# Designing a minibinder against an Ornatilinea apprima protein

The target is the mycothiol-dependent maleylpyruvate isomerase metal-binding domain-containing protein of Ornatilinea apprima.

Target sequence: MGNHRMTARSERFSQLEQSVTHLLEVMDSLPDPLLEVYPGWSAKDVLGHLVGWHESFARNTRDLSLGVQPKPLKGRLQDLNDQFAAESRVLDVPALAARLRAAQTLLGEHILNPRVEIIPYRVGSRSYSPEDHLEIVRQHILHHIGDIQKVVGRQARRAAQN

Starting binder: MSLEERFAAAFGGEEAERLAERILRRLSASRAYRAEGRFLIRKVMELSIRGETRRAVEGLREYVREMEPETEEDRALKEDIEEIIAIVERA

Structure prediction before any mutation:
């Protein structure tokens, strides 16, 4: 018997995997991972921010898959985002990439378990189906890739004019 | 035809399209709200086009209540999201 939700979940997980791979290829190709992409945030800060949320997603999914009550992150979004960026500053890109890959692997071990139905995002915020949660994370990664590449393109054009 | 254009055709024309585009730009600039907010805004447009406006508005209204903006930019974002909810509800 086919399960349209499980087919969609599997497809969305595969799409997320591709976006993680693409992000890490982009990060690996940067001449300077400290390139400022947003005011006060380098490309490496963006990676650290994404790692923190990816790890939370994977842990919550694992806990639900094992029948354990998850402990979603608690705090204001602005504070959590700044905390993840700041924590990444003591690590290099290879270390952050390894954490992201480990989180993606952990997610893959649990996300297709039919016991996983609603995954919390953050204390005091909405919870999402696995299909929606996968799509949120994928779109977020792709958006940041686009912004990083725009800044790289602007930098390359300025260098060519000099 | 883009999602924003399809939404606009159903819900207030060029004004709604410009508002949707502005919201997506503000979300892209918001470190606090971009991930969840971008998904929810696109979902609202998709559901509204399909005639599922009650479901669309419910989710986005709940999200807006959860927003606690600390910057002028994020406050403007919240106001814009409240306006697009109003557009969908009027239609």
């Amino acid at each position: 018997m086919g399960n349209h939700r499980m087919t969609a979940r599997s497809e969305r997980f595969s799409q997320l995997e591709q976006s993680v791979t693409h992000l890490l290829e982009v990060m690996d190709s940067l001449p300077d991972p400290l390139l400022e992409v947003y005011p006060g945030w380098s490309a490496k800060d963006v990676l650290g921010h994404l790692v923190g949320w990816h790890e939370s997603f994977a842990r919550n999914t694992r806990d639900l898959s094992l029948g354990v009550q998850p402990k979603p992150l608690k705090g204001r979004l602005q504070d959590l985002n700044d905390q993840f960026a700041a924590e990444s500053r003591v690590l290099d890109v290879p270390a952050l990439a390894a954490r992201l890959r480990a989180a993606q692997t952990l997610l893959g071990e649990h996300i297709l378990n039919p016991r996983v139905e609603i995954i919390p995002y953050r204390v005091g915020s909405r919870s999402y189906s696995p299909e929606d949660h996968l799509e949120i994370v994928r779109q977020h990664i792709l958006h940041h890739i686009g912004d990083i590449q725009k800044v790289v393109g602007r930098q390359a054009r300025r260098a060519a004019q000099n | 035809m883009s999602l924003e254009e399809r939404f606009a055709a159903a819900f207030g024309g060029e004004e709604a399209e410009r508002l949707a585009e502005r919201i997506l730009r503000r979300l892209s600039a918001s470190r606090a709200y971009r991930a969840e907010g971008r998904f929810l805004i696109r979902k609202v447009m998709e559901l509204s086009i399909r005639g599922e406006t009650r479901r669309a508005v419910e989710g986005l209204r709940e999200y807006v209540r959860e927003m606690e903006p600390e910057t002028e930019e994020d406050r403007a974002l919240k106001e814009d999201i409240e306006e697009i909810i109003a557009i969908v509800e009027r239609a």

All structures and binding effects here are computed estimates that only experiments could confirm.

## R to E at position 34

Is R to E at position 34 a good or bad idea for binding? A good idea: predicted affinity rises, and this becomes the running best. In the binder's third helix, R34 hydrogen-bonds to target Y38 and H144. E34 instead bonds to three target histidines, H49, H140 and H144. A carboxylate can accept hydrogen bonds from histidine, which probably suits this cluster and offsets a few contacts lost elsewhere.

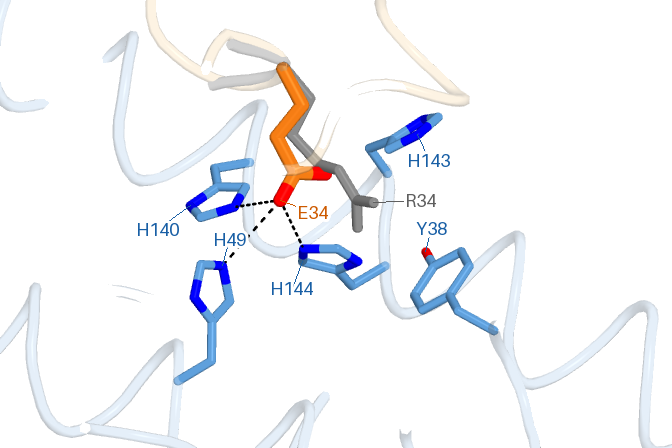
R to E at position 34 near target Y38, H49, H140 and H144, with the old side chain gray, the new one orange and target residues blue. Dashes in these pictures mark polar contacts in a single prediction; the text counts only contacts that most of the models share.

## S to D at position 28, A to Y at position 35

A colleague suspects that S to D at position 28 with A to Y at position 35 binds more poorly than the running best. Is that so? No, predicted binding is comparable, and neither swap is kept. Binder D28 rests against target H143, which serine only grazed. Binder Y35 reaches beyond alanine's partner, target H140, to W53, Y121 and I136. The extra contact brings no net gain.

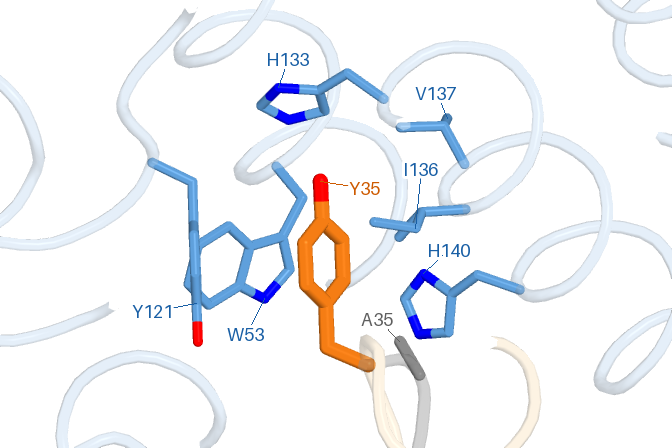
A to Y at position 35, with target W53, Y121, I136 and H140.

## L to A at position 27, S to E at position 28

With L to A at position 27 and S to E at position 28, is binding tightened or loosened? Loosened, by the prediction, so both are dropped. Binder E28 leans on target H143, while position 27 has no lasting target contact either way. Shrinking the leucine might undermine the binder's second helix, but either swap could be responsible.

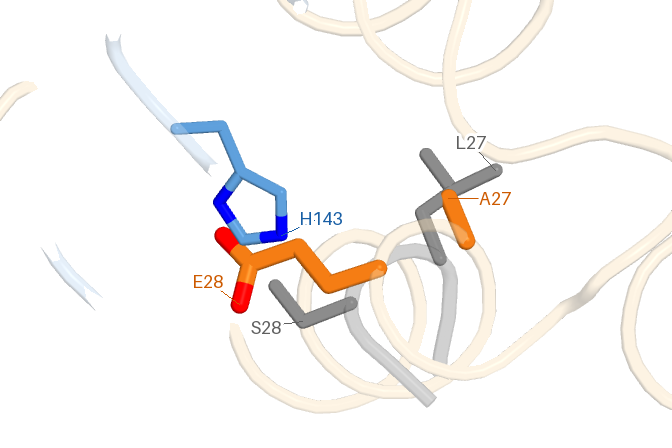
S to E at position 28 and L to A at position 27, with target H143.

## V to F at position 44, I to L at position 84

Do V to F at position 44 and I to L at position 84 raise, lower or preserve binding? They raise it in the model, and both join the running best. These positions, in the binder's third and fifth helices, stay clear of the target, though the backbone of binder G59 gains a hydrogen bond to target R126. Altered packing within the binder may be the cause.

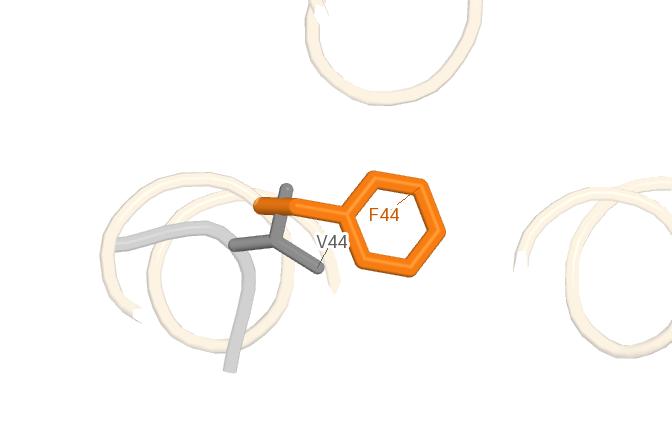
V to F at position 44, with no target residue close enough to draw.

## A to R at position 32, E to N at position 70

Does the variant with A to R at position 32 and E to N at position 70 bind more tightly than the running best? No; predicted binding is weaker, and it is set aside. In the binder's loops, A32 brushes target L77, Q78 and N81, whereas R32 brushes only L77. Neutral N70 gives up E70's salt bridge to target R76, a plausible cost, though not tested alone.

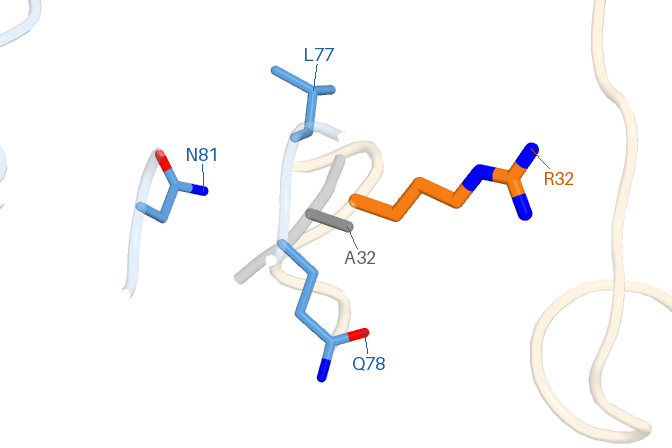
A to R at position 32, with target L77, Q78 and N81.

## R to G at position 54

Is R to G at position 54 predicted to strengthen or weaken binding? Neither; it stays about the same, and the arginine remains. Neither residue holds a contact with the target from this spot in the binder's fourth helix, which probably explains the tolerance.

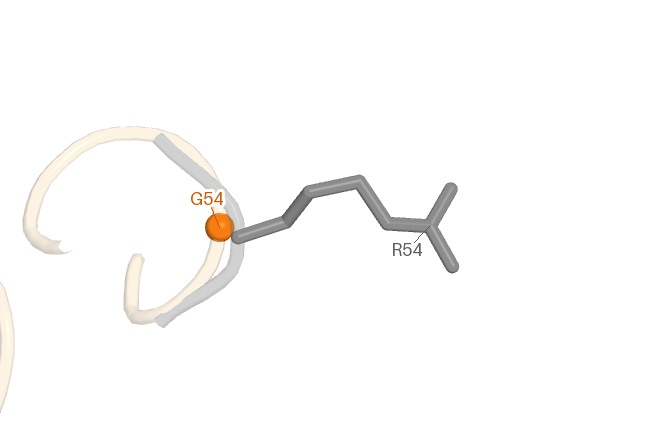
R to G at position 54, with no target residue in drawing range.

## Y to H at position 33

How about Y to H at position 33: good idea or bad? Neither, really. Predicted binding holds steady, and the running best stands. Binder Y33 lies against target L77, which the smaller histidine hardly reaches, so this loop contact seems to matter little.

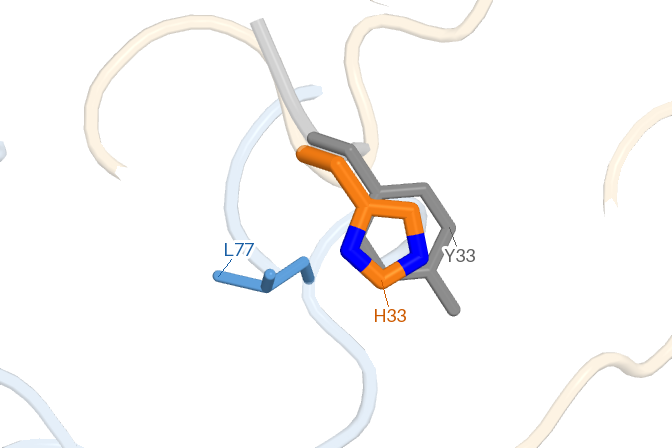
Y to H at position 33, with target L77.

## R to M at position 31, E to D at position 36

Is a colleague right that R to M at position 31 with E to D at position 36 binds more poorly than the running best? Yes, according to the prediction, and both are discarded. Binder M31 keeps arginine's contact with target W41 and its backbone bond to N81, adding Y38, H49 and H144. Binder D36 still meets target Y121 and Y128 and adds I136. Binder S28 loses a hydrogen bond to target H143, but the contacts offer no clear explanation for the decline.

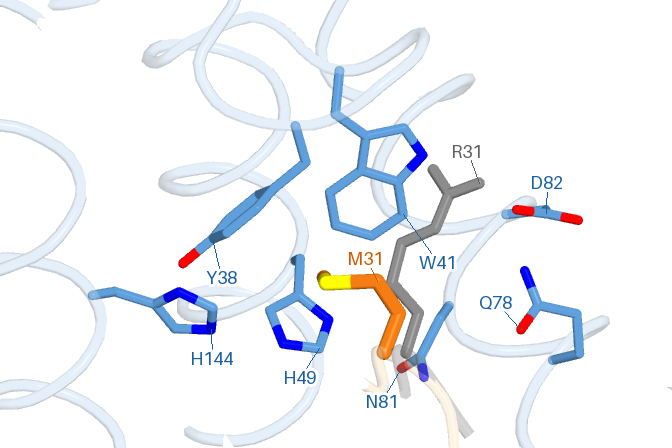
R to M at position 31, with target Y38, W41, H49, N81 and H144.

## E to P at position 34

Does E to P at position 34 tighten or loosen binding? It looks looser in the model, so glutamate stays. Binder P34 touches target L77 and H140 but cannot make E34's hydrogen bonds to H140 and H144, and binder S28's bond to target H143 also disappears. Since glutamate outperforms both arginine and proline, the histidines appear to favor an acceptor here.

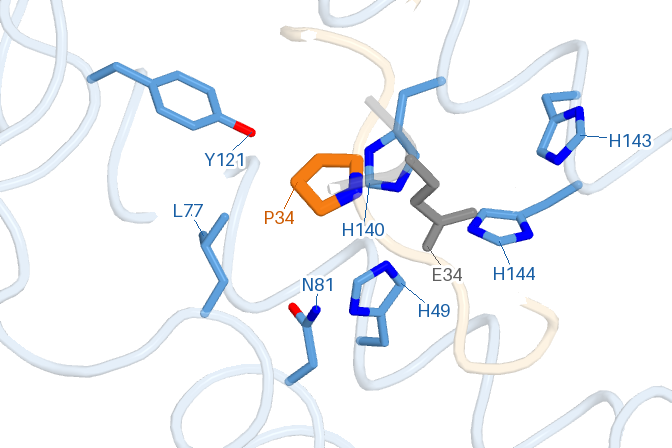
E to P at position 34, with target L77, H140, H143 and H144.

## E to P at position 14, S to N at position 30

Will E to P at position 14 with S to N at position 30 raise, lower or preserve binding? The pair raises predicted binding and is carried forward. Neither position, in the binder's second helix and the following loop, steadily touches the target. Some contacts even vanish, including binder E34's hydrogen bond to target H140. The contacts do not explain this gain; local backbone preferences might.

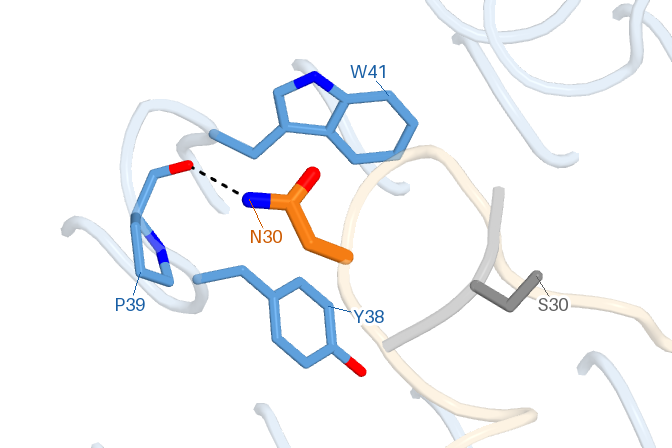
S to N at position 30 near target Y38, P39 and W41, with the old binder laid onto the new pose.

## F to M at position 39, E to D at position 66

With F to M at position 39 and E to D at position 66, does the binder hold more tightly than the running best? No; predicted binding is far weaker, and both are rejected. Binder F39 had nestled against target D132, E135 and I136, while binder E66 formed a salt bridge with target R126. The variant cannot be placed reliably, so its contacts are unknown. Losing the flat ring, shortening the acid, or both may remove an anchor.

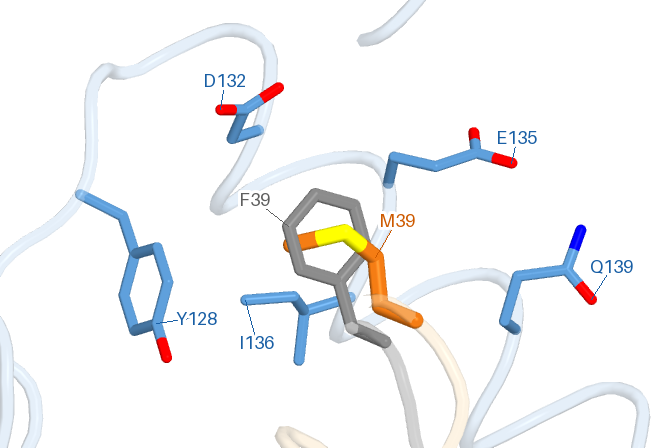
F to M at position 39, with target Y128, D132, E135, I136 and Q139.

## R to L at position 38

Should we expect R to L at position 38 to strengthen or weaken binding? It is predicted to strengthen it, and joins the running best. Both side chains lie against target H143 from the binder's third helix, and binder E34 regains its hydrogen bond to target H140. As at position 34, removing a positive charge beside the histidines may help.

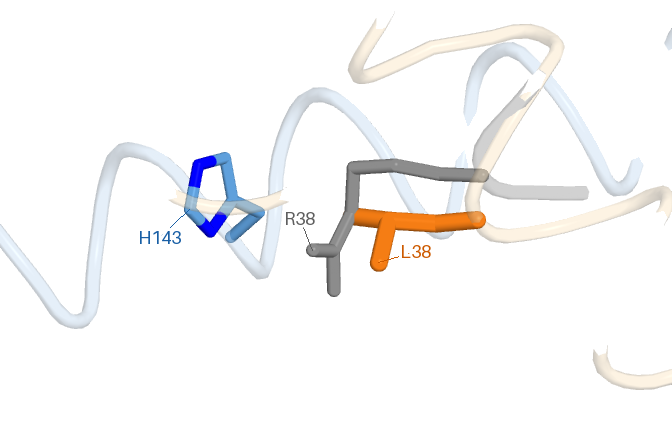
R to L at position 38, with target H143.

## S to E at position 28, R to G at position 31

Are S to E at position 28 and R to G at position 31 a good or bad idea? A bad one: predicted binding drops sharply, and neither is kept. Binder E28 presses on target H143, but G31 loses arginine's hold on target W41 and N81. Binder Y33 now meets target H140, H143 and H144, while binder E34 loses its bonds to H140 and H144. A more flexible glycine loop may permit this rearrangement, although E28 has now appeared in two weaker variants.

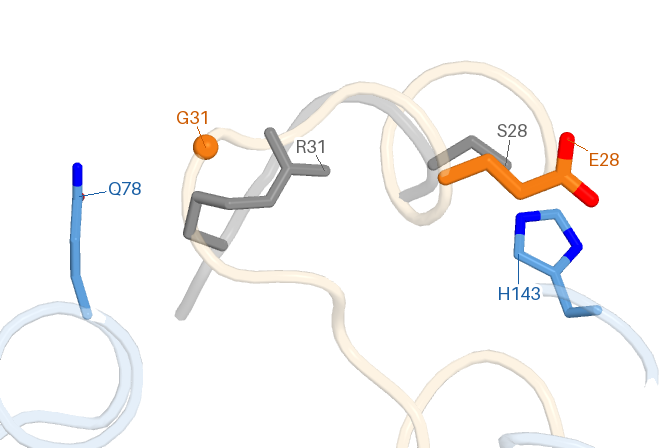
R to G at position 31 and S to E at position 28 near target Q78 and H143, with the old binder laid onto the new pose.

## L to I at position 47, S to A at position 48

Is a colleague correct that L to I at position 47 with S to A at position 48 binds more poorly than the running best? No, it is predicted to bind more strongly, and both are kept. Neither position contacts the target, yet binder E34 takes over from L38 against target H143, and binder L40 gains target Y128. The pair may subtly reseat the binder's third helix, where both sit.

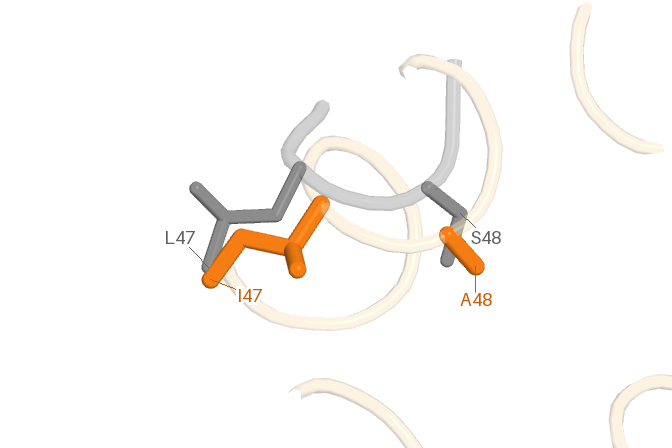
L to I at position 47 and S to A at position 48, with no target residue near enough to draw.

## N to S at position 30, I to L at position 41

With N to S at position 30 and I to L at position 41, is binding tightened or loosened? Greatly loosened, the model suggests, so both are dropped. Neither position has a persistent target contact. Binder Y33 regains target L77, while binder E36 loses its hydrogen bond to target S125. These small shifts hardly explain the fall. Earlier designs tolerate S30, which casts suspicion on L41 without isolating it.

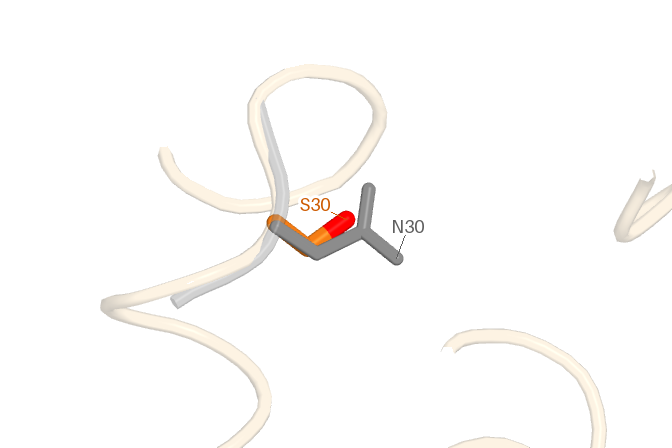
N to S at position 30, with no target residue close enough to show.

## What this target wants from a binder

The best design overall carries P14, N30, E34, L38, F44, I47, A48 and L84. It has a confidently modelled interface and is predicted to bind far better than the start.

Final binder: MSLEERFAAAFGGPEAERLAERILRRLSANRAYEAEGLFLIRKFMEIAIRGETRRAVEGLREYVREMEPETEEDRALKEDIEELIAIVERA

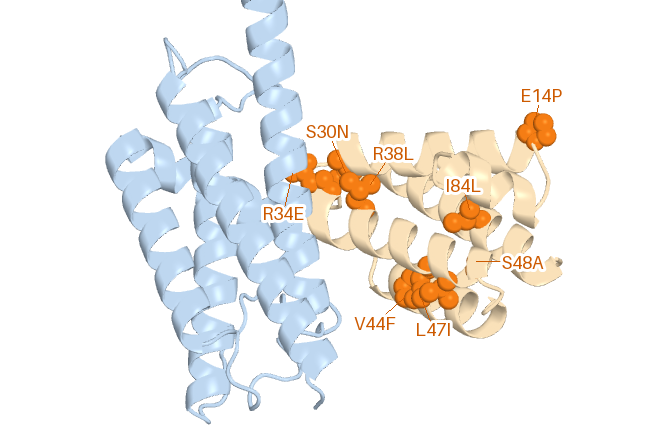
The final complex, with the target pale blue, the binder pale orange and side chains that differ from the start as orange spheres.

The predictions favor glutamate at binder position 34, hydrogen-bonding to target H140, H143 and H144, and leucine over arginine nearby at 38. Single swaps support both choices.

The rest of the favored interface is less directly tested. The binder's long R31 lies against target Y38 and W41. Its acidic E36 bonds to target S125 and Y128, while aromatic F39 and hydrophobic L40 cover the patch around target Y128. Binder K43, E66 and E70 pair with opposite charges on target D132, R126 and R76.

The predictions argue against proline at binder position 34 and, from paired swaps only, against replacing R31, F39 or I41, shortening E36 or E66, neutralizing E70, or placing glutamate at 28. More contact alone does not ensure better predicted binding, and positions away from the target deserve attention too.